# Side-chain swaps in a minibinder against RbcX

The target was the chaperonin-like RbcX protein from Streptophyta.

Target sequence: MFVPGFGEKSPEAKAADSLHNFFTFTALKIVLSQLQSYNPDAYKDLMEFAQKSPLKDGDEFVHQLMRVSPQHKTLAMRILEVRSAYASEDFEWDNVQKLSKKRMEESNTKVLREFLQQSSGMS

Starting binder sequence: SDDELDALMIKWMKVNFEDLAESMGGGDPEELEEFEKKFKKAENANDIEEAFDIFLKFVKKVLKRAS

Co-folded model of the target and the binder:
């Protein structure tokens, strides 16, 4: 009998996590592509952050990016916008969409909550 | 650089592909070998778009098993 380690997810749950992160990092690449000719200074700033931050958990990546500066917060919001557009328009979904939509909605709620806390001068 | 980010993303996809394949208990060996060959070719060419396509096909296949 195979006994998985603590908190081992099913292959399907791991695939949903991988897809969620894939969308985030794909959105990062799309935003960088747009910035490269459009706003080279923002391109440089975002590329520097991406090179020193591990590509592991996409939501943590976006969370850390939002905390760097107001300009980086704008870039993080753009990544989330592009992620949502890519997932809804370019990717063929059916049963898969439920897990990724739930993850995205939970992530967006958390990010908004942290943004409002920062804006209100939280203790 | 763009090429460095592409290489990092391909490596990330490769690690996730290998983890998914392991969690499936080996799956279909012929199918996994074909995915691995295609992924290696894309990695060697630093072809991010081909790597995306291969990765997404595999991930979708895993997700559709639950439906």
């Amino acid at each position: 009998m195979f006994v998985p380690g603590f908190g081992e997810k099913s292959p399907e749950a791991k695939a949903a996590d991988s897809l969620h992160n894939f969308f985030t990092f794909t959105a990062l690449k799309i935003v960088l592509s747009q910035l490269q000719s459009y706003n080279p200074d923002a391109y440089k700033d975002l590329m520097e952050f991406a090179q020193k931050s591990p590509l592991k958990d996409g939501d943590e990546f976006v969370h850390q990016l939002m905390r760097v500066s107001p300009q980086h917060k704008t870039l993080a919001m753009r990544i989330l916008e592009v992620r949502s557009a890519y997932a809804s328009e370019d990717f063929e979904w059916d049963n898969v969409q439920k897990l990724s939509k739930k993850r995205m909605e939970e992530s967006n709620t958390k990010v908004l909550r942290e943004f409002l806390q920062q804006s209100s001068g939280m203790s | 650089s763009d090429d460095e980010l592409d290489a990092l993303m391909i490596k990330w996809m490769k690690v996730n592909f290998e983890d998914l394949a392991e969690s499936m208990g080996g799956g279909d060996p012929e199918e996994l070998e074909e995915f691995e060959k295609k992924f290696k070719k894309a990695e060697n060419a630093n072809d991010i778009e081909e790597a995306f396509d291969i990765f997404l096909k595999f991930v979708k296949k895993v997700l559709k098993r639950a439906s």

All structures and outcomes described here were predicted by a model, and none was measured experimentally.

## Round 1: K11R

Binder Lys11, in helix 1, had no stable contact with the target. After K11R, the binder was predicted to bind much more loosely, and the starting design remained the template. Arginine found no partner either, but the pose shifted and binder Asn16 lost its hydrogen bond to target Ser18. The contacts did not explain why so conservative a swap cost so much.

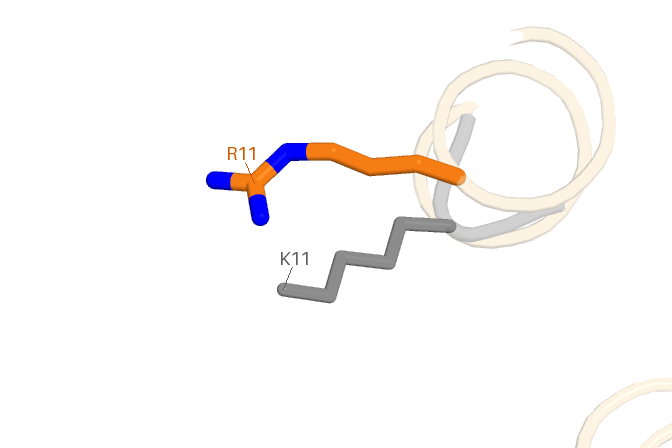
K11R, with no target residue near enough to draw; close-ups show old side chains in gray, new ones in orange and target residues in blue. Only one of the repeated predictions is pictured each time, with dashes for its possible hydrogen bonds; some don't hold up in repeat predictions, and the text doesn't count them.

## Round 2: N16S, M24H, K60V and S67D

Binder Asn16 hydrogen-bonded to target Ser18, while Met24, Lys60 and Ser67 met the target's Pro11, Phe91 and, faintly, Asn95. With these swaps, the binder appeared in the model to bind less tightly, and they were dropped. Only Val60 kept its contact. The shorter serine and more polar histidine may have loosened helix 1's hold.

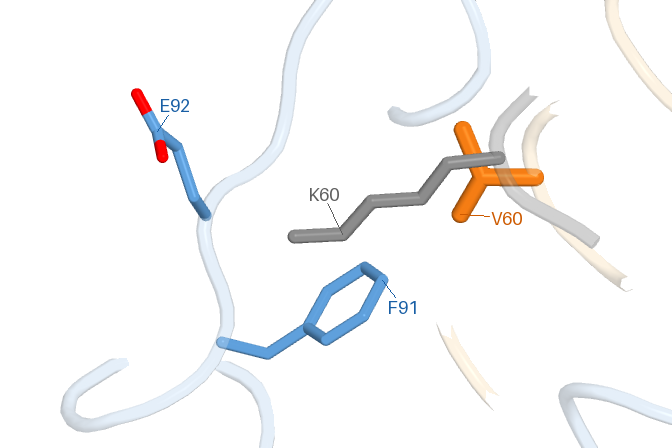
K60V beside target Phe91 and Glu92.

## Round 3: D2T, D6Q, W12Y and A66H

Binder Asp2 hydrogen-bonded to target Tyr43, and Asp6 formed a salt bridge with target Lys29. Binder Trp12 lay against target residues including Phe22, Phe25 and Leu55, and Ala66 against target Glu12. The predicted change in binding was a large decrease, so the template stood. No reliable pose emerged, and no single swap could be blamed.

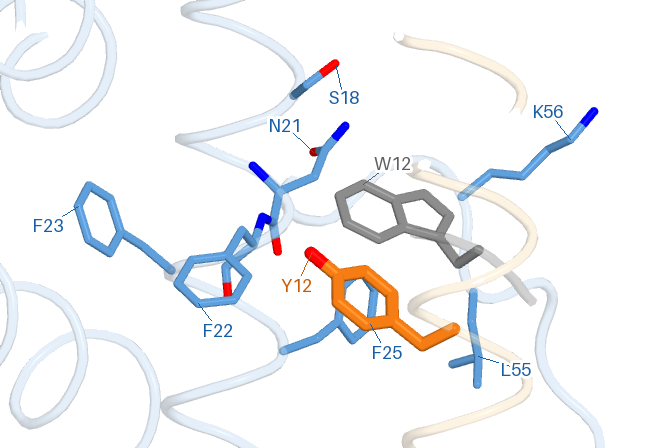
W12Y among target Ser18, Asn21, Phe22, Phe25 and Leu55.

## Round 4: G27R

Binder Gly27 sat in a loop, without a lasting target contact. Predicted affinity for the G27R variant stayed about the same, and the swap was not kept. The arginine only grazed target Pro11 and Glu12, probably remaining too exposed to contribute.

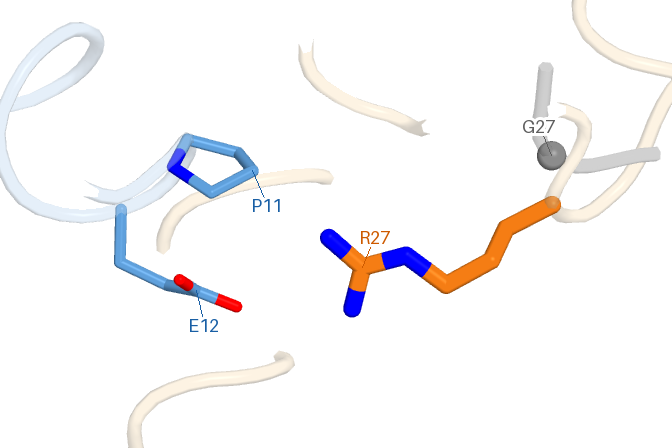
G27R near target Pro11 and Glu12.

## Round 5: D2L, W12H, N16Q and V62W

Binder Asp2 and Asn16 hydrogen-bonded to target Tyr43 and Ser18, Trp12 covered the target's Phe25 patch, and Val62 touched target Pro11 and Ala15. After these swaps, the binder was expected to bind far more loosely, leaving the template unchanged. The model could not place it with confidence. Crowding by Trp62 was one possible cause among several.

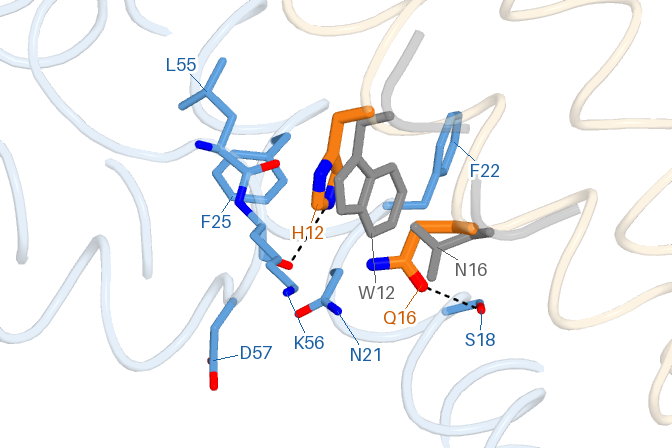
W12H and N16Q near target Ser18, Asn21, Phe25 and Leu55.

## Round 6: S23M, F52Y, L63V and R65E

Binder Ser23 rested on target Pro11 and Lys14. In helix 3, Phe52 met target Phe22, Leu63 met target Ala15, Ala16 and Val96, and Arg65 brushed target Glu12. With these swaps, modelled binding appeared much weaker, and the variant was discarded. Its pose was uncertain, though a shortened hydrophobic side chain at 63 and a negative charge near target Glu12 were plausible liabilities.

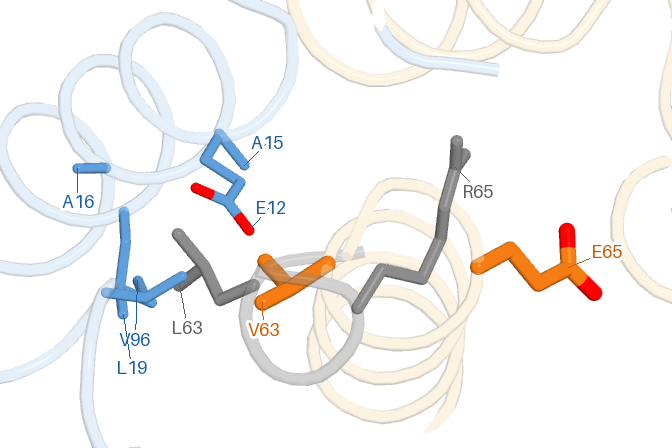
L63V and R65E near target Glu12, Ala15, Ala16 and Val96.

## Round 7: S23F

Binder Ser23, against target Pro11 and Lys14, was next changed alone. The computed effect of S23F was a large decrease in binding, and the template kept serine. No dependable pose was found. The site may lack room for an aromatic ring or may favor a hydroxyl, and either would also fit the earlier result with methionine.

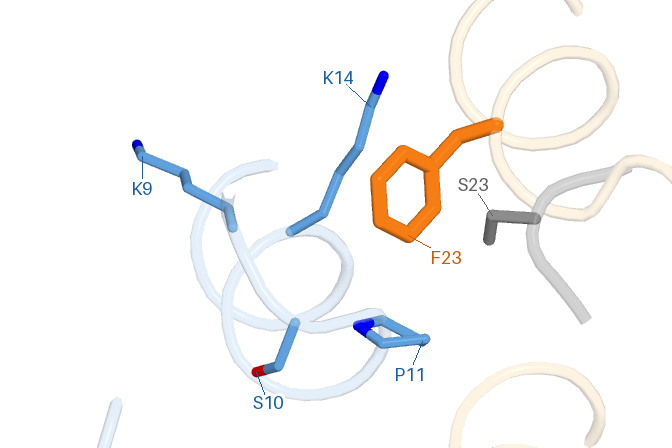
S23F beside target Lys9, Ser10, Pro11 and Lys14.

## Round 8: W12F, N16D, I48V and S67Q

Binder Trp12 spanned the target's Phe25 patch, and Asn16, Ile48 and Ser67 met the target's Ser18, Lys29 and, marginally, Asn95. Predicted affinity stayed about level, so the template was retained. On the target, Phe25, Leu28 and Leu55 now received Phe12, Asn21 hydrogen-bonded to Asp16, Lys29 met Val48, and Val96 met Gln67. The binder's Asp6 salt bridge disappeared, suggesting that neither it nor the tryptophan was indispensable.

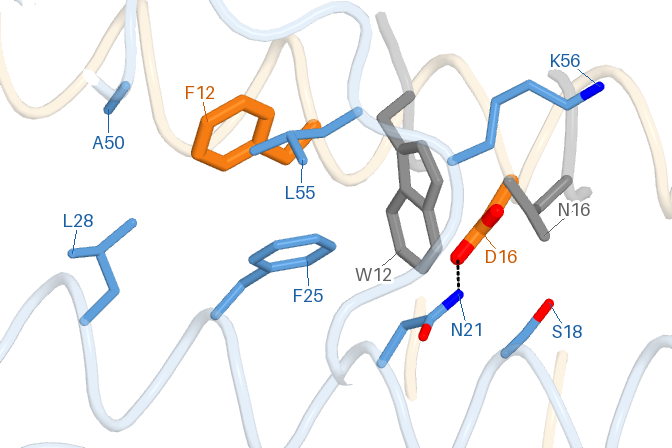
W12F and N16D near target Ser18, Asn21, Phe25, Leu28 and Leu55.

## Round 9: D6P and S23A

Binder Asp6 paired with target Lys29, and Ser23 adjoined target Pro11 and Lys14. After D6P and S23A, the binder was predicted to bind much more loosely, and both were set aside. No credible pose remained. Proline, lacking a backbone amide hydrogen, may have disrupted helix 1, although loss of the serine hydroxyl could also have mattered.

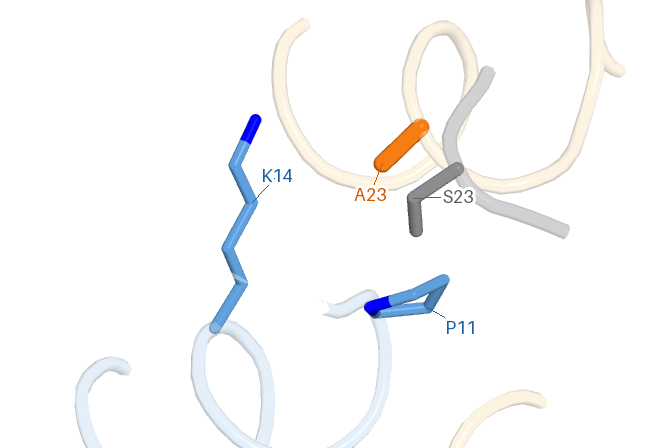
S23A beside target Pro11 and Lys14.

## Round 10: L5A, L56N, V62E and L63M

Binder Leu5 touched target Met47, Leu56 touched target Phe22 and Phe91, and Val62 and Leu63 flanked target Ala15. With these swaps, the binder appeared to bind far less tightly in the prediction, and the template stayed. The pose was unresolved. Polar side chains at 56 and 62 were probably poor partners for these nonpolar surfaces.

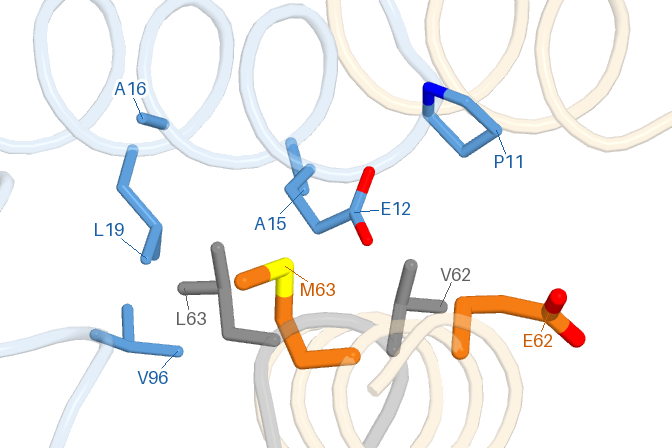
L63M and V62E near target Pro11, Glu12, Ala15 and Val96.

## Round 11: L56E and A66L

Binder Leu56 lay against the rings of target Phe22 and Phe91, and Ala66 against target Glu12. The predicted change was a steep decrease in binding, and neither swap was adopted. There was no trustworthy pose to inspect. Burying a carboxylate between aromatic rings would be costly, but the added bulk at 66 could not be excluded.

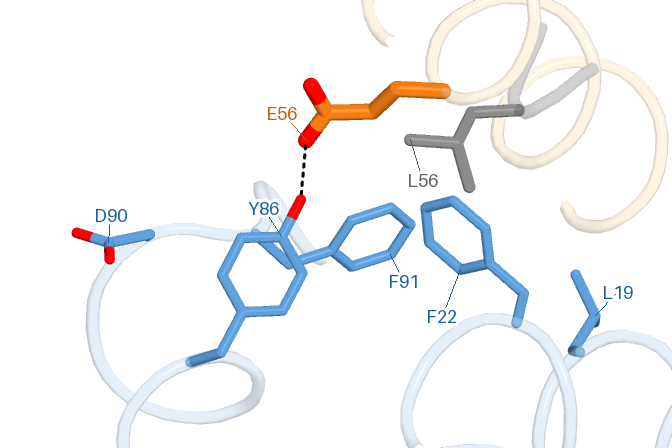
L56E near target Leu19, Phe22, Asp90 and Phe91.

## Round 12: L5I, E49D, F52M and V62A

Binder Leu5 contacted target Met47, Phe52 contacted target Phe22, and Val62 contacted target Pro11 and Ala15; Glu49 had no regular partner. Predicted affinity went up, and this variant became the template.

In a shifted pose, Ile5 met target Lys29, Leu32 and Tyr43, Met52 stayed on target Phe22, Ala62 barely reached the target, and Asp49 remained free. Binder Ser1 and Asp2 gained hydrogen bonds to target Gln36, while Glu4, Asp6 and Asn16 lost polar contacts. The reshaped side chains may together have let the helices seat better.

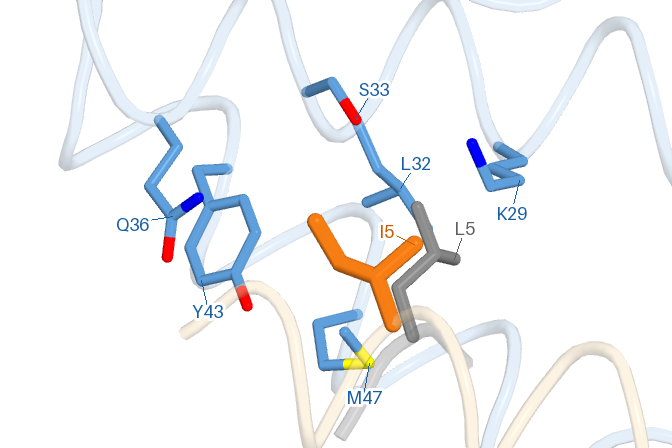
L5I near target Lys29, Leu32, Tyr43 and Met47, with the old binder laid onto the new pose.

## Round 13: D47W and D53V

Neither binder Asp47, in a loop, nor Asp53, in helix 3, touched the target consistently. After D47W and D53V, the binder was predicted to bind tighter, and both entered the template. The pose moved again, with Val53 against target Val96 and Trp47 skimming target Arg103. Valine plausibly extended the hydrophobic interface, though the swaps were never separated and both removed a negative charge.

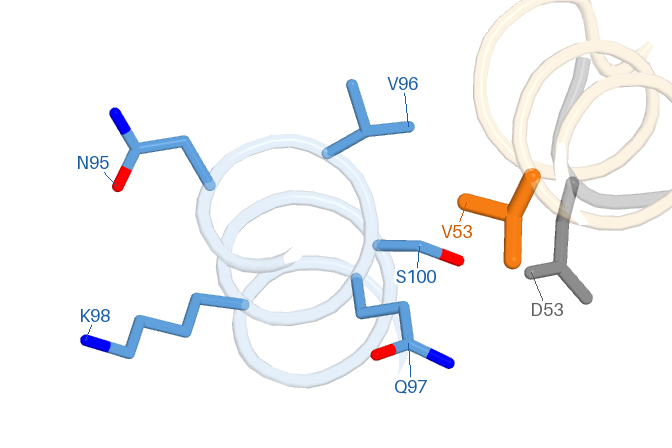
D53V near target Asn95, Val96 and Ser100.

## Round 14: L56P and R65L

Binder Leu56 now nestled against target Phe22, Phe91 and Trp93, while Arg65 grazed target Glu12. With L56P and R65L, computed binding appeared far weaker, and the template was kept. The pose changed, leaving Pro56 barely in reach of target Phe91 and Leu65 without a partner. Proline probably both vacated the aromatic pocket and strained helix 3.

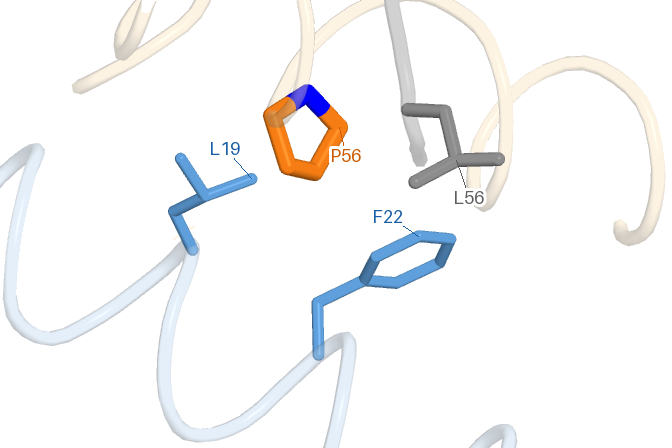
L56P near target Leu19 and Phe22, with the old binder laid onto the new pose.

## Round 15: L20A and L56Y

Binder Leu20 covered target Pro11, Lys14 and Ala15, and Leu56 occupied the target's aromatic pocket. The modelled change in binding was a large decrease, so both leucines stayed. In the displaced pose, Ala20 only brushed target Ser18, and Tyr56 met target Leu19, Phe22 and Trp93 but not Phe91. Lost packing at 20, a poor fit at 56, or both could have been responsible.

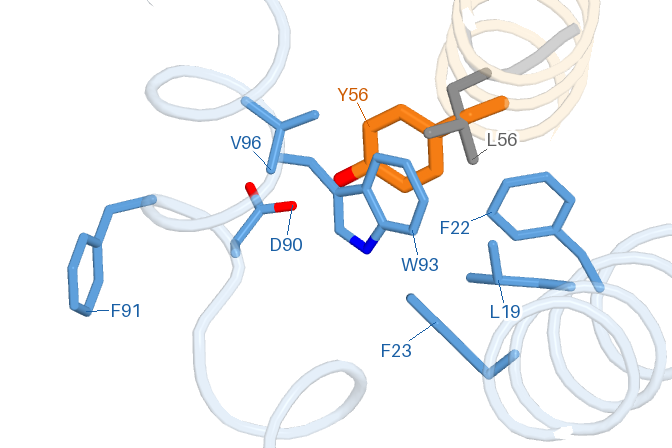
L56Y among target Leu19, Phe22, Phe91 and Trp93.

## Round 16: D6W, E50L, L56V and K60F

Binder Asp6 was again paired with target Lys29, Glu50 had no steady partner, Leu56 sat in the aromatic pocket, and Lys60 lay on target Trp93. Predicted affinity fell sharply, and the swaps were rejected. No pose could be assigned confidently. As in every earlier replacement of Leu56, accompanying swaps obscured its share of the loss.

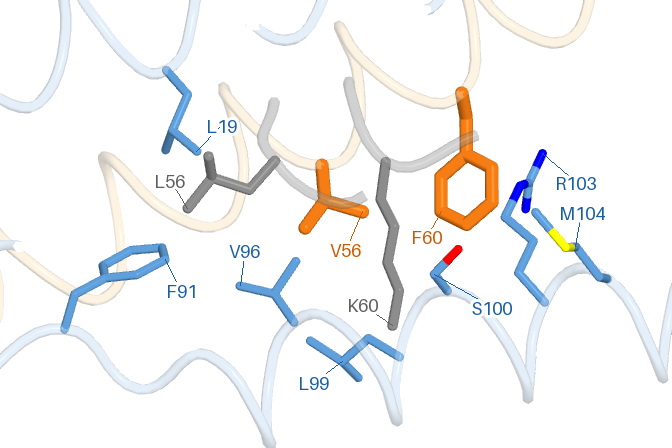
L56V and K60F near target Leu19, Phe91, Val96 and Ser100.

## Round 17: W12A

Binder Trp12 touched target Ser18, Asn21, Phe22, Phe25, Leu55 and Lys56, and hydrogen-bonded to the Lys56 backbone. After W12A, the binder was predicted to bind tighter, and the variant became the template.

Alanine retained only target Phe25 and Leu55, while binder Ser1 and Asp2 regained their bonds to target Gln36. Binder Asn16 now hydrogen-bonded to the target backbone at Leu55 and Lys56. Removing the ring may have let helix 1 settle more comfortably. That would fit the tolerance of phenylalanine, while the tyrosine and histidine variants carried too many other swaps to test it.

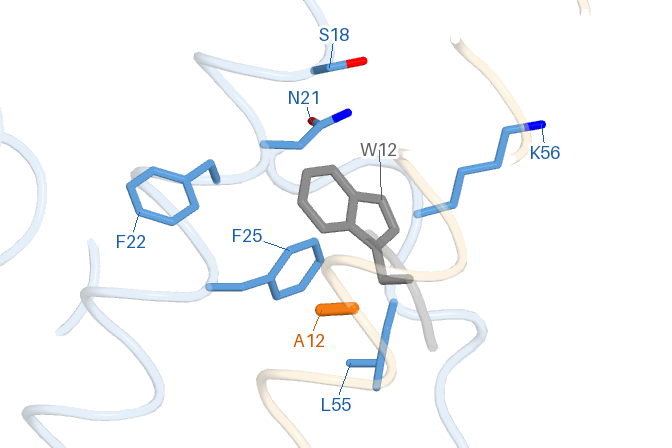
W12A among target Asn21, Phe22, Phe25, Leu55 and Lys56.

## Round 18: D19Y

Binder Asp19 formed salt bridges with target Lys14 and Lys56. With D19Y, the binder appeared in the model to bind about as tightly, and aspartate was retained. Tyrosine lay along both lysines and hydrogen-bonded to target Asp17, while binder Glu22 took up a salt bridge with target Lys14. These gains probably offset the lost charge.

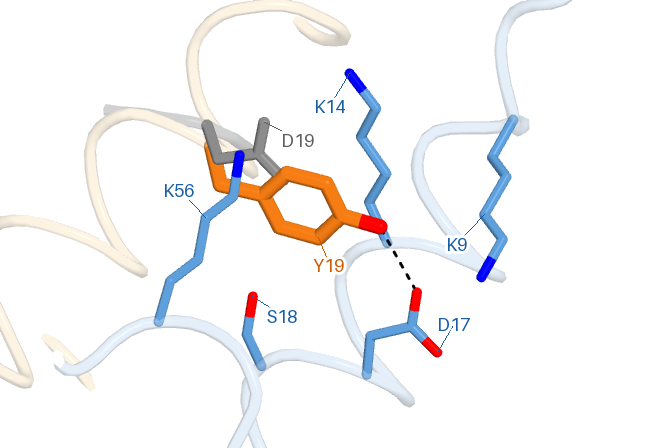
D19Y near target Lys14, Asp17 and Lys56.

## Round 19: V15Y, N16T, V59W and R65Y

Binder Val15 touched target Lys56, and Asn16 hydrogen-bonded to target Asn21 and the backbone of Leu55 and Lys56. Binder Val59 met target Ala15, and Arg65 skimmed target Pro11 and Glu12. The predicted change was a large decrease in binding, and the template stood.

The pose shifted, with Tyr15 on target Leu55 and Lys56, Trp59 on target Ala15 and Ala16, and Tyr65 unengaged. Thr16 met target Ser18 without hydrogen bonding. Lost polar bonds and extra bulk may have unseated the helices.

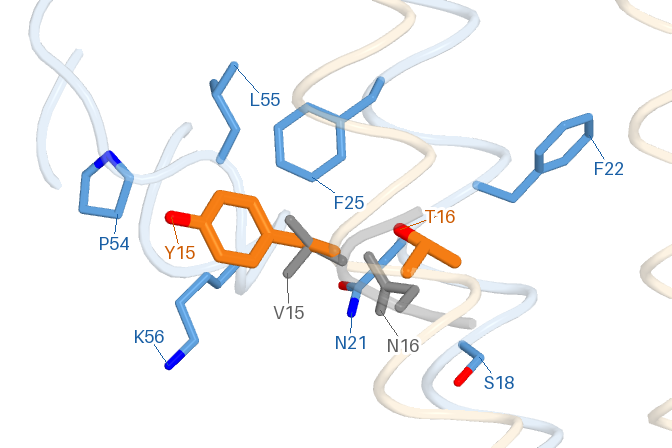
N16T and V15Y near target Ser18, Asn21, Leu55 and Lys56.

## The final design

The best design came from round 17 and carried L5I, W12A, D47W, E49D, F52M, D53V and V62A. Its interface was confidently modelled, and it was predicted to bind far better than the starting binder.

Final binder sequence: SDDEIDALMIKAMKVNFEDLAESMGGGDPEELEEFEKKFKKAENANWIDEAMVIFLKFVKKALKRAS

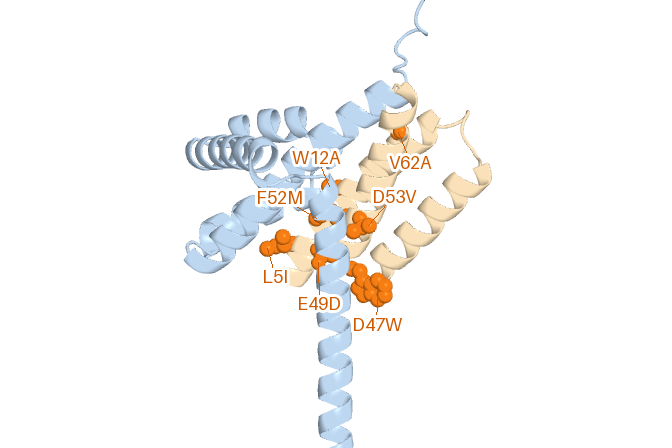
The final complex, with the target in pale blue, the binder in pale orange and side chains differing from the start as orange spheres.

## What the target wants from a binder

The predictions favored a hydrophobic face built from helices 1 and 3. Binder Met9, Met13, Met52, Phe55 and Leu56 surrounded target Phe22, while Val53, Leu56 and Leu63 covered the target's Trp93 and Val96 region. Every variant lacking Leu56 fared much worse, although none changed it alone. Along helix 1, Ile5, Leu8 and Leu20 supplied further aliphatic packing.

Small side chains were favored at other binder positions: alanine at 12 and serine at 23, both supported by single swaps, and less certainly alanine at 62. Polar contacts completed the interface, with the binder's N-terminus bonded to target Gln36, Asn16 to target Asn21 and the nearby loop backbone, and Asp19 to target Lys14 and Lys56. Tyrosine served about equally well at 19.

The predictions argued against phenylalanine at 23 and, in the starting design, arginine at 11. Combined swaps also cautioned against helical prolines, polar residues at 56, and large rings facing target Ala15. More contact was not always better, since trimming the extensively engaged Trp12 to alanine improved predicted binding.